# Reading an antibody interface with dodecin

Our target is dodecin, a small bacterial protein. The site we are looking at spans a face of beta strands, part of a helix and the loop that follows it.

Target sequence: MHATNANKHQDVIRIVASSTKSFDDAVRNGISQILQGPHHDNLRFTNYEVVGFQGTIKHDDNKCEVMLFQVVMEAAGDHIQQPT

Starting antibody Fv: VH: EVQLLESGGGLVQPGGSLRLSCAASGFTVSSNDMSWVRQAPGKGLEWVSSIYYHRGYTYYADSVKGRFTISRDNSKNTLYLQMNSLRAEDTAVYYCAREEDLVNTWKQEDPVWGQGTTVTVSS VL: QAVLTQPASLSASPGASASLTCTLRSDINVGNYYIYWYQQKPGSPPQYLLRYFLDVNKQQGSGVPSRFSGSKDASANAGILLISGLQSEDEADYYCMISPQSHYVFGGGTKLTVL

Structure prediction before any mutation:
Amino acid sequence: MHATNANKHQDVIRIVASSTKSFDDAVRNGISQILQGPHHDNLRFTNYEVVGFQGTIKHDDNKCEVMLFQVVMEAAGDHIQQPT
Amino acid sequence: EVQLLESGGGLVQPGGSLRLSCAASGFTVSSNDMSWVRQAPGKGLEWVSSIYYHRGYTYYADSVKGRFTISRDNSKNTLYLQMNSLRAEDTAVYYCAREEDLVNTWKQEDPVWGQGTTVTVSS
Amino acid sequence: QAVLTQPASLSASPGASASLTCTLRSDINVGNYYIYWYQQKPGSPPQYLLRYFLDVNKQQGSGVPSRFSGSKDASANAGILLISGLQSEDEADYYCMISPQSHYVFGGGTKLTVL
Repeated sequence: MHATNANKHQDVIRIVASSTKSFDDAVRNGISQILQGPHHDNLRFTNYEVVGFQGTIKHDDNKCEVMLFQVVMEAAGDHIQQPT
Repeated sequence: EVQLLESGGGLVQPGGSLRLSCAASGFTVSSNDMSWVRQAPGKGLEWVSSIYYHRGYTYYADSVKGRFTISRDNSKNTLYLQMNSLRAEDTAVYYCAREEDLVNTWKQEDPVWGQGTTVTVSS
Repeated sequence: QAVLTQPASLSASPGASASLTCTLRSDINVGNYYIYWYQQKPGSPPQYLLRYFLDVNKQQGSGVPSRFSGSKDASANAGILLISGLQSEDEADYYCMISPQSHYVFGGGTKLTVL
């Protein structure tokens, strides 16, 4: 037969994260939020990919500035456990 | 004009199976995040499953994991929900939805829902 | 324990305002999420109203009257749907929703009665 790689497969979750400071901070916020979701009990997260950068602009009479930095991330994790 | 039309609902015994279909028009299913949401009689909305257009990742509520499978057929522009091992608590109206594009929020495409199809799981 | 908590019912008079709350569980910070709002009338599917993250990036659903607006109350850890100038057609069920990490979570809904 063929073997499945369930214990070697990474499961991926999508995280939408934001910061008023920077994209770097948005990424950190997204990773720190993993413990607020339902997946942290079943997965050990090891790596991420940013799949989208976006933001919000505030445009006043004499200036135009970024008000919100947002990232759409995919975080990858390995399944925890499964004693053999 | 964006439209979603669900079908395949019906009466089924506990332990049975059904496959729901959601025919889409006005947009391409494989280019959008799609979801199934259900509503039991007299109850609130409950998310069931999603398929993301990016790499086709699928996600399931804990209540349906291992029993339900979301999929799509790009040639028919149709979303599916295969429901196995049905239980009485799966009785609901099932809605198909196109979600907001979280990568391209400036496109300002509203979430869109279909009219629903009714699944009744009863002895 | 519920991720999102909404009061089951709310009543208000025509012409008044209604403030519908959507409280997140204490381990989930409202500041980190878009709060989506849906209206559902009997026998109909839910209809998208709006989403709110901050004032600068809020988005109103197509055709949704401007008397519907969203906000957040950070001290209460809650999203707020404000409906001003209430009309009889606003009598409906209202659901909030967030999307934590590829899941979508709805509140239990609030039945708004306009009397």

Every structure and binding outcome here is a prediction, with no measured affinity behind it. H: and L: mark the antibody's heavy and light chains, residues without a prefix belong to dodecin, and numbering runs sequentially along each chain. The starting Fv is our current lead.

## 1. H:Y59H/H:V103L/H:W106Y/L:Y33I

With H:Y59H/H:V103L/H:W106Y/L:Y33I, predicted binding is weaker. In the current lead, H:Y59 hydrogen-bonds to the V12 backbone, H:V103 rests against V72, H:W106 covers Q54, and L:Y33 grazes Q33. The mutant cannot be placed reliably, so we cannot tell which change hurts.

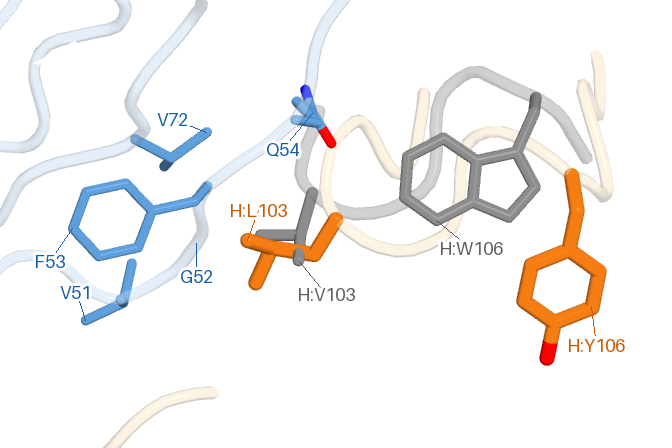
H:V103L/H:W106Y near V51, Q54 and V72, with old side chains gray, new ones orange and target residues blue. In every panel, a dashed line is a polar contact in that particular model; only those that persist from model to model count as bonds in the text.

## 2. L:Y34F

L:Y34F leaves predicted binding about the same. Removing the hydroxyl costs the hydrogen bond to Q70, but the ring stays against that residue, and L:P100 now meets P38. The hydroxyl looks dispensable, though we keep the current lead.

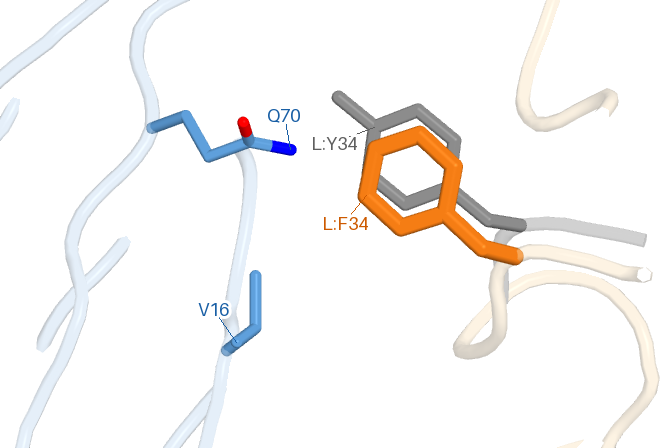
L:Y34F beside V16 and Q70.

## 3. H:Y59V/L:D27Y/L:I28N/L:N57Y

H:Y59V/L:D27Y/L:I28N/L:N57Y comes out behind in the prediction. The original light-chain residues make glancing contact at most, whereas H:Y59 bonds to the V12 backbone. Valine lacks the hydroxyl for that, but with several mutations and no dependable structure, this is only a suspicion.

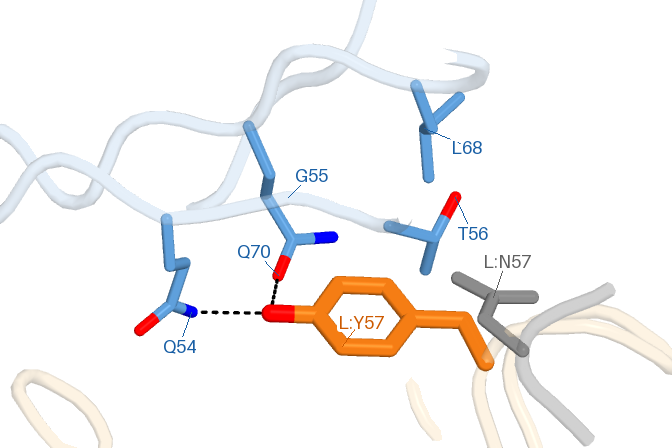
L:N57Y near T56, L68 and Q70.

## 4. H:D33Y

H:D33Y is predicted to impair binding. This CDR-H1 aspartate forms a salt bridge with R14, which a bulky, neutral tyrosine cannot reproduce. The mutant's placement is uncertain, but we can infer that R14 favors an acidic partner here.

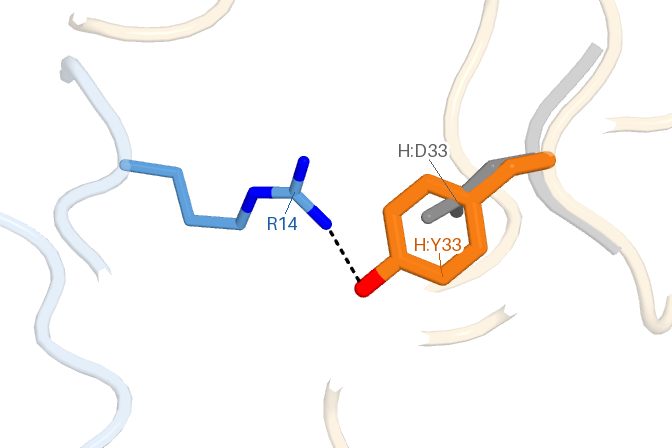
H:D33Y beside R14.

## 5. H:L102I/L:D27Y/L:N32H/L:F53M

For H:L102I/L:D27Y/L:N32H/L:F53M, predicted affinity hardly moves. H:I102 keeps the backbone hydrogen bond to Q54 and nestles against R14, V16 and V72. Meanwhile, L:M53 only brushes S18, where the phenylalanine covers S18 and L68. The CDR-L1 contacts with Q33 and Q36 stay similar. Gains and losses may cancel, and we carry nothing forward.

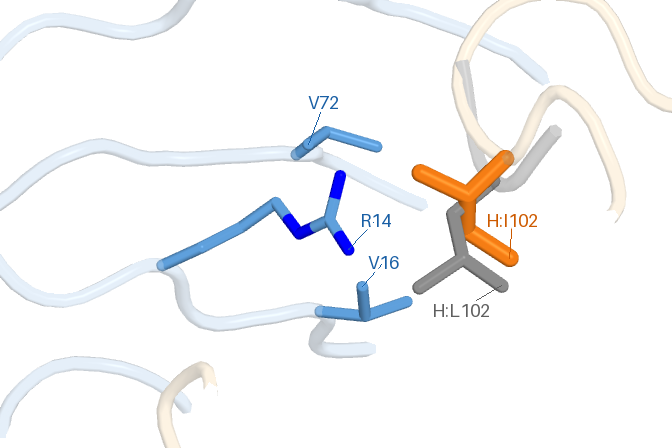
H:L102I among R14, V16 and V72.

## 6. H:L102F/L:D27N/L:N57K/L:S102I

H:L102F/L:D27N/L:N57K/L:S102I is computed to be strongly unfavorable. In the current lead, H:L102 bonds through its backbone to Q54 and L:S102 bonds to the R14 backbone, while the other positions are peripheral. Larger side chains might crowd these close approaches, but we have no trustworthy structure to check.

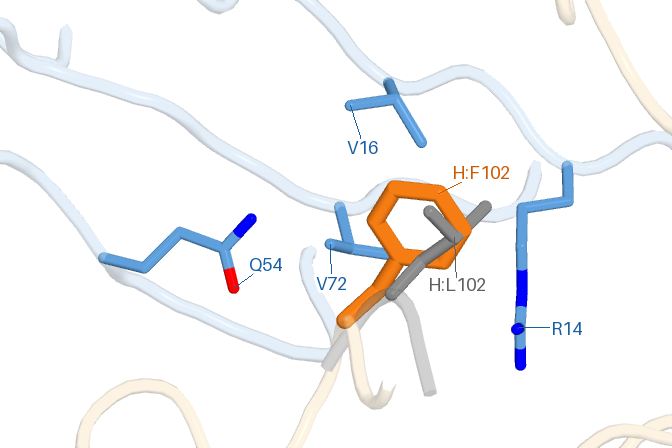
H:L102F near R14, V16, Q54 and V72.

## 7. H:H54Y/H:L102P/H:T105W/L:V56F

Predicted binding is far weaker with H:H54Y/H:L102P/H:T105W/L:V56F. Before mutation, H:H54 touches V51 and bonds to E74, H:T105 skims Q54, and L:V56 meets T56. Proline has no amide hydrogen and could disturb the backbone bond from H:L102 to Q54. The mutant's position is unresolved, so the cause stays open.

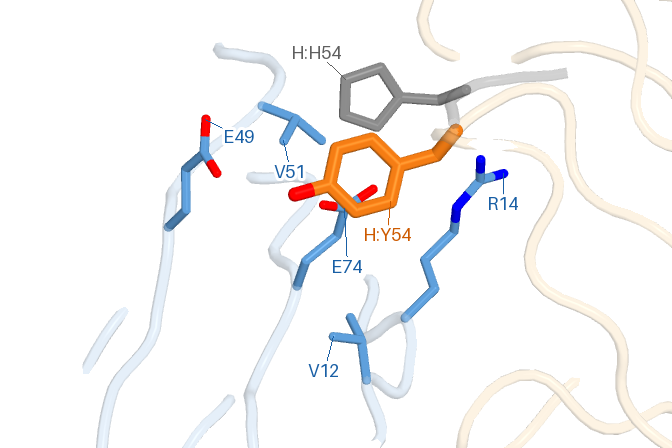
H:H54Y, laid onto the current lead's pose, near E49, V51 and E74.

## 8. L:V56F

L:V56F alone comes out ahead in the prediction and becomes the current lead. The larger CDR-L2 side chain keeps T56 and reaches M67, a plausible hydrophobic partner for a ring, while L:N57 settles against L68. Notice that mutant 7 contains this same mutation: a combination can hide a useful change.

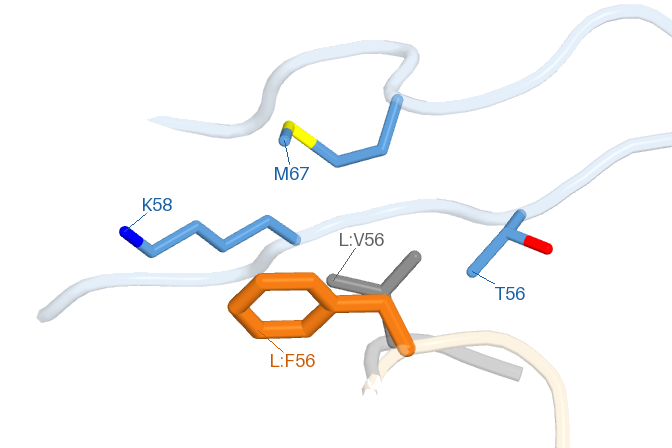
L:V56F beside T56, K58 and M67.

## 9. H:L102V

H:L102V is computed to be roughly neutral. Valine, like leucine in the current lead, lies against R14 and V16 and bonds through its backbone to Q54. A smaller aliphatic group seems sufficient, and the current lead stands.

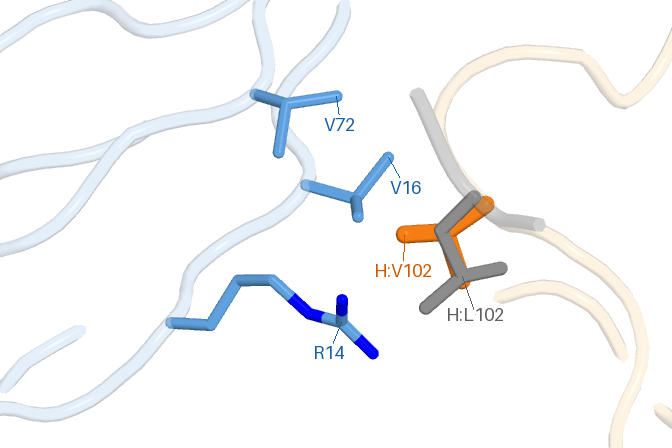
H:L102V among R14, V16 and V72.

## 10. L:F56Y/L:Q101N

With L:F56Y/L:Q101N, predicted affinity is higher. The tyrosine keeps M67 and trades T56 for contact and a hydrogen bond with K58. In CDR-L3, the shorter amide retains I13 and the I34 backbone, releases Q33, and tucks against G37 and P38, bonding to the latter's backbone. Nearby, L:I28 meets Q36 and L:H103 meets P38. Either mutation could be responsible, and both enter the current lead.

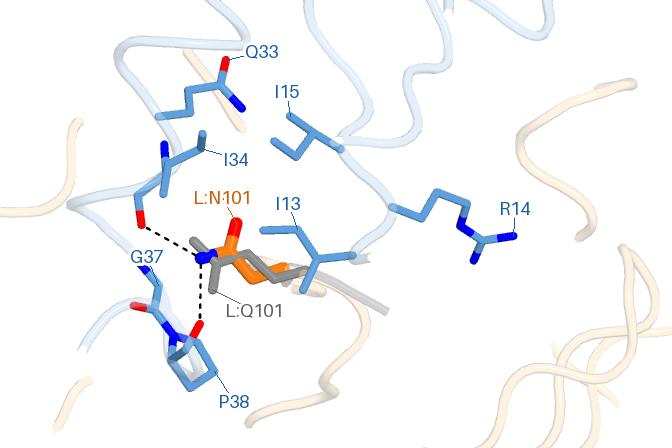
L:Q101N near I13, Q33, I34, G37 and P38.

## 11. L:P100N

L:P100N lowers predicted affinity, so we keep the current lead. Proline's contact with P38 gives way to a hydrogen bond with the Q36 backbone. However, L:N29 and L:N32 lose their bonds to Q36, and H:R55 loses its salt bridge to E74. In this background, the new bond apparently fails to repay those losses.

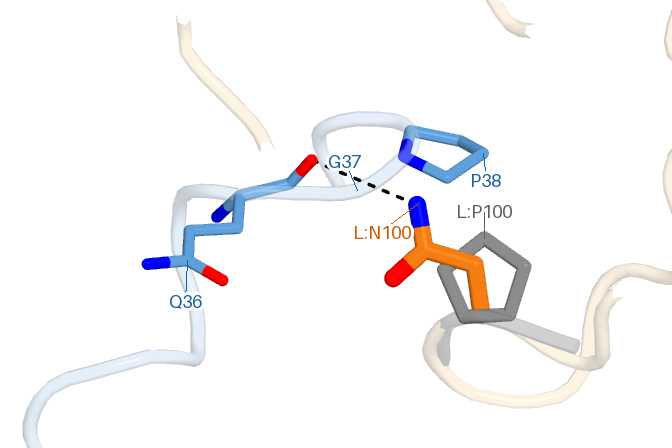
L:P100N beside Q36, G37 and P38.

## 12. H:Y57R/L:Y33F/L:N57D/L:N101G

H:Y57R/L:Y33F/L:N57D/L:N101G is computed to be unfavorable. The arginine keeps V12 and adds a salt bridge to E74, but H:H54 loses its own bond there. L:F33 and L:D57 still touch Q36 and T56, respectively, without the earlier hydrogen bonds. Glycine bonds to H39 but gives up packing against I13, G37 and P38. Together, the losses probably outweigh the new charge pair.

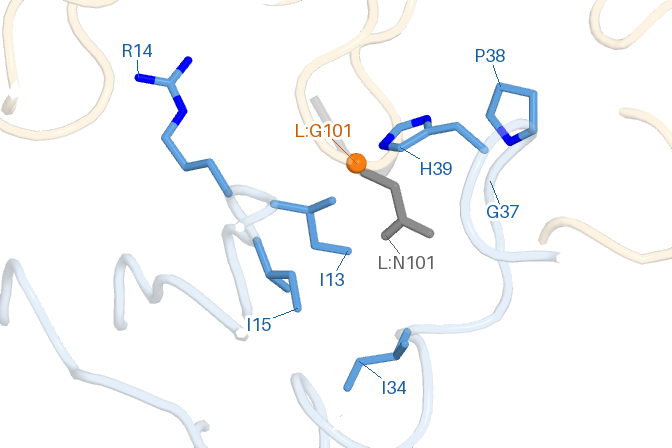
L:N101G near I13, G37, P38 and H39.

## 13. H:L102E/H:V103L/L:P100N/L:N101Q

Predicted binding is stronger with H:L102E/H:V103L/L:P100N/L:N101Q, which becomes the current lead. In CDR-H3, glutamate preserves the V16 and Q54 contacts and adds a salt bridge to R14, while H:L103 reaches V51 as well as V72. H:T105 gains a backbone bond to Q54.

In CDR-L3, L:N100 exchanges P38 for the Q36 backbone. L:Q101 extends to I15 and shifts its hydrogen bonds from I34 and P38 to Q33 and H39, although L:S102 loses its backbone pairing with R14. L:P100N alone comes out behind in the prediction, so its companions may either compensate for it or change its effect.

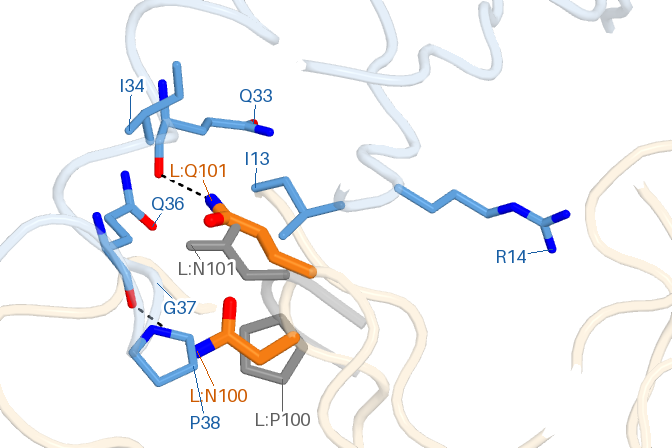
L:P100N/L:N101Q near I13, Q33, Q36 and G37.

## 14. L:N100P/L:H103R

L:N100P/L:H103R comes out far behind in the prediction. Proline regains P38 at the expense of the Q36 bond, arginine abandons histidine's contact with P38, and L:Q101 loses I15 and H39. Since proline serves earlier leads well, we might suspect the arginine or the altered loop context, but neither is isolated.

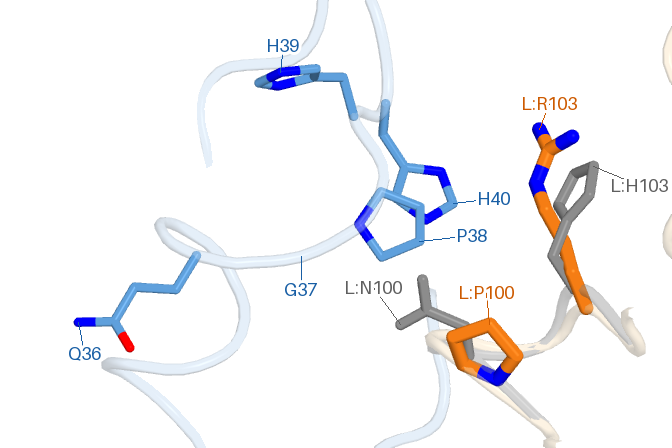
L:N100P/L:H103R beside Q36, P38 and H39.

## 15. H:Y57I/L:N32S

H:Y57I/L:N32S is predicted to impair binding. Isoleucine holds V12 but no longer reaches E74, and serine touches Q33 without asparagine's hydrogen bonds to Q33 and Q36. H:E102 and L:Q101 also lose some packing. Both replacements may be too short, though we cannot separate their effects.

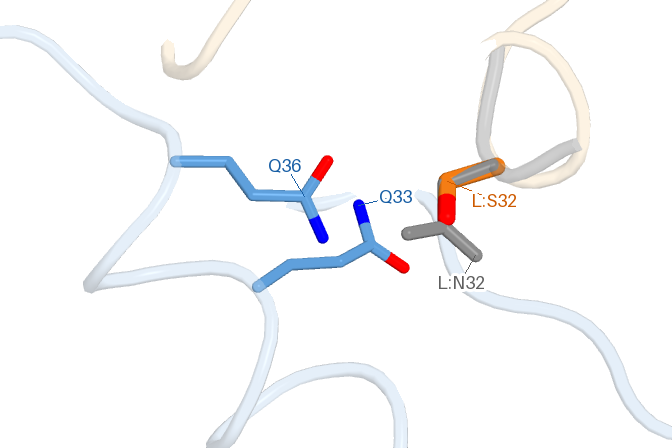
L:N32S beside Q33 and Q36.

## What dodecin asks of a binder

The best design overall is mutant 13, with predicted binding far stronger than at the start. Its net mutations are H:L102E/H:V103L/L:V56Y/L:P100N.

Final sequence: VH: EVQLLESGGGLVQPGGSLRLSCAASGFTVSSNDMSWVRQAPGKGLEWVSSIYYHRGYTYYADSVKGRFTISRDNSKNTLYLQMNSLRAEDTAVYYCAREEDELNTWKQEDPVWGQGTTVTVSS VL: QAVLTQPASLSASPGASASLTCTLRSDINVGNYYIYWYQQKPGSPPQYLLRYFLDYNKQQGSGVPSRFSGSKDASANAGILLISGLQSEDEADYYCMISNQSHYVFGGGTKLTVL

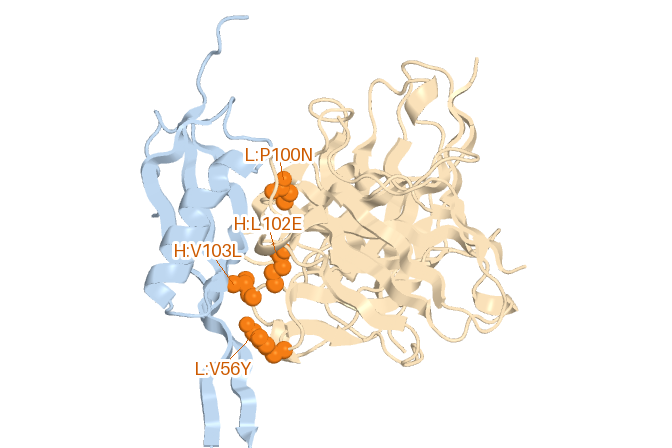
The final complex, with dodecin pale blue, the antibody pale orange and side chains that differ from the start as orange spheres.

The predictions favor acidic partners for R14, most clearly H:D33, joined in the best design by H:E102. Opposite E49 and E74, that design places basic H:R55 and hydrogen-bonding H:H54.

Across the strands, the predictions favor nonpolar cover, especially an aromatic ring at L:56 beside M67. H:L103 over V51 and V72, L:F53 on L68, and H:Y57 on V12 fit that pattern, with less direct support. Along the helix and loop, the favored combination uses amides at L:32, L:100 and L:101, with L:H103 against P38.

The predictions argue against replacing H:D33 with a neutral ring, and against changing L:100 without considering its neighbors. More tentatively, the combined mutants caution against proline or phenylalanine at H:102, bulk at L:102, glycine at L:101, arginine at L:103, and shorter side chains at H:57, H:59 or L:32.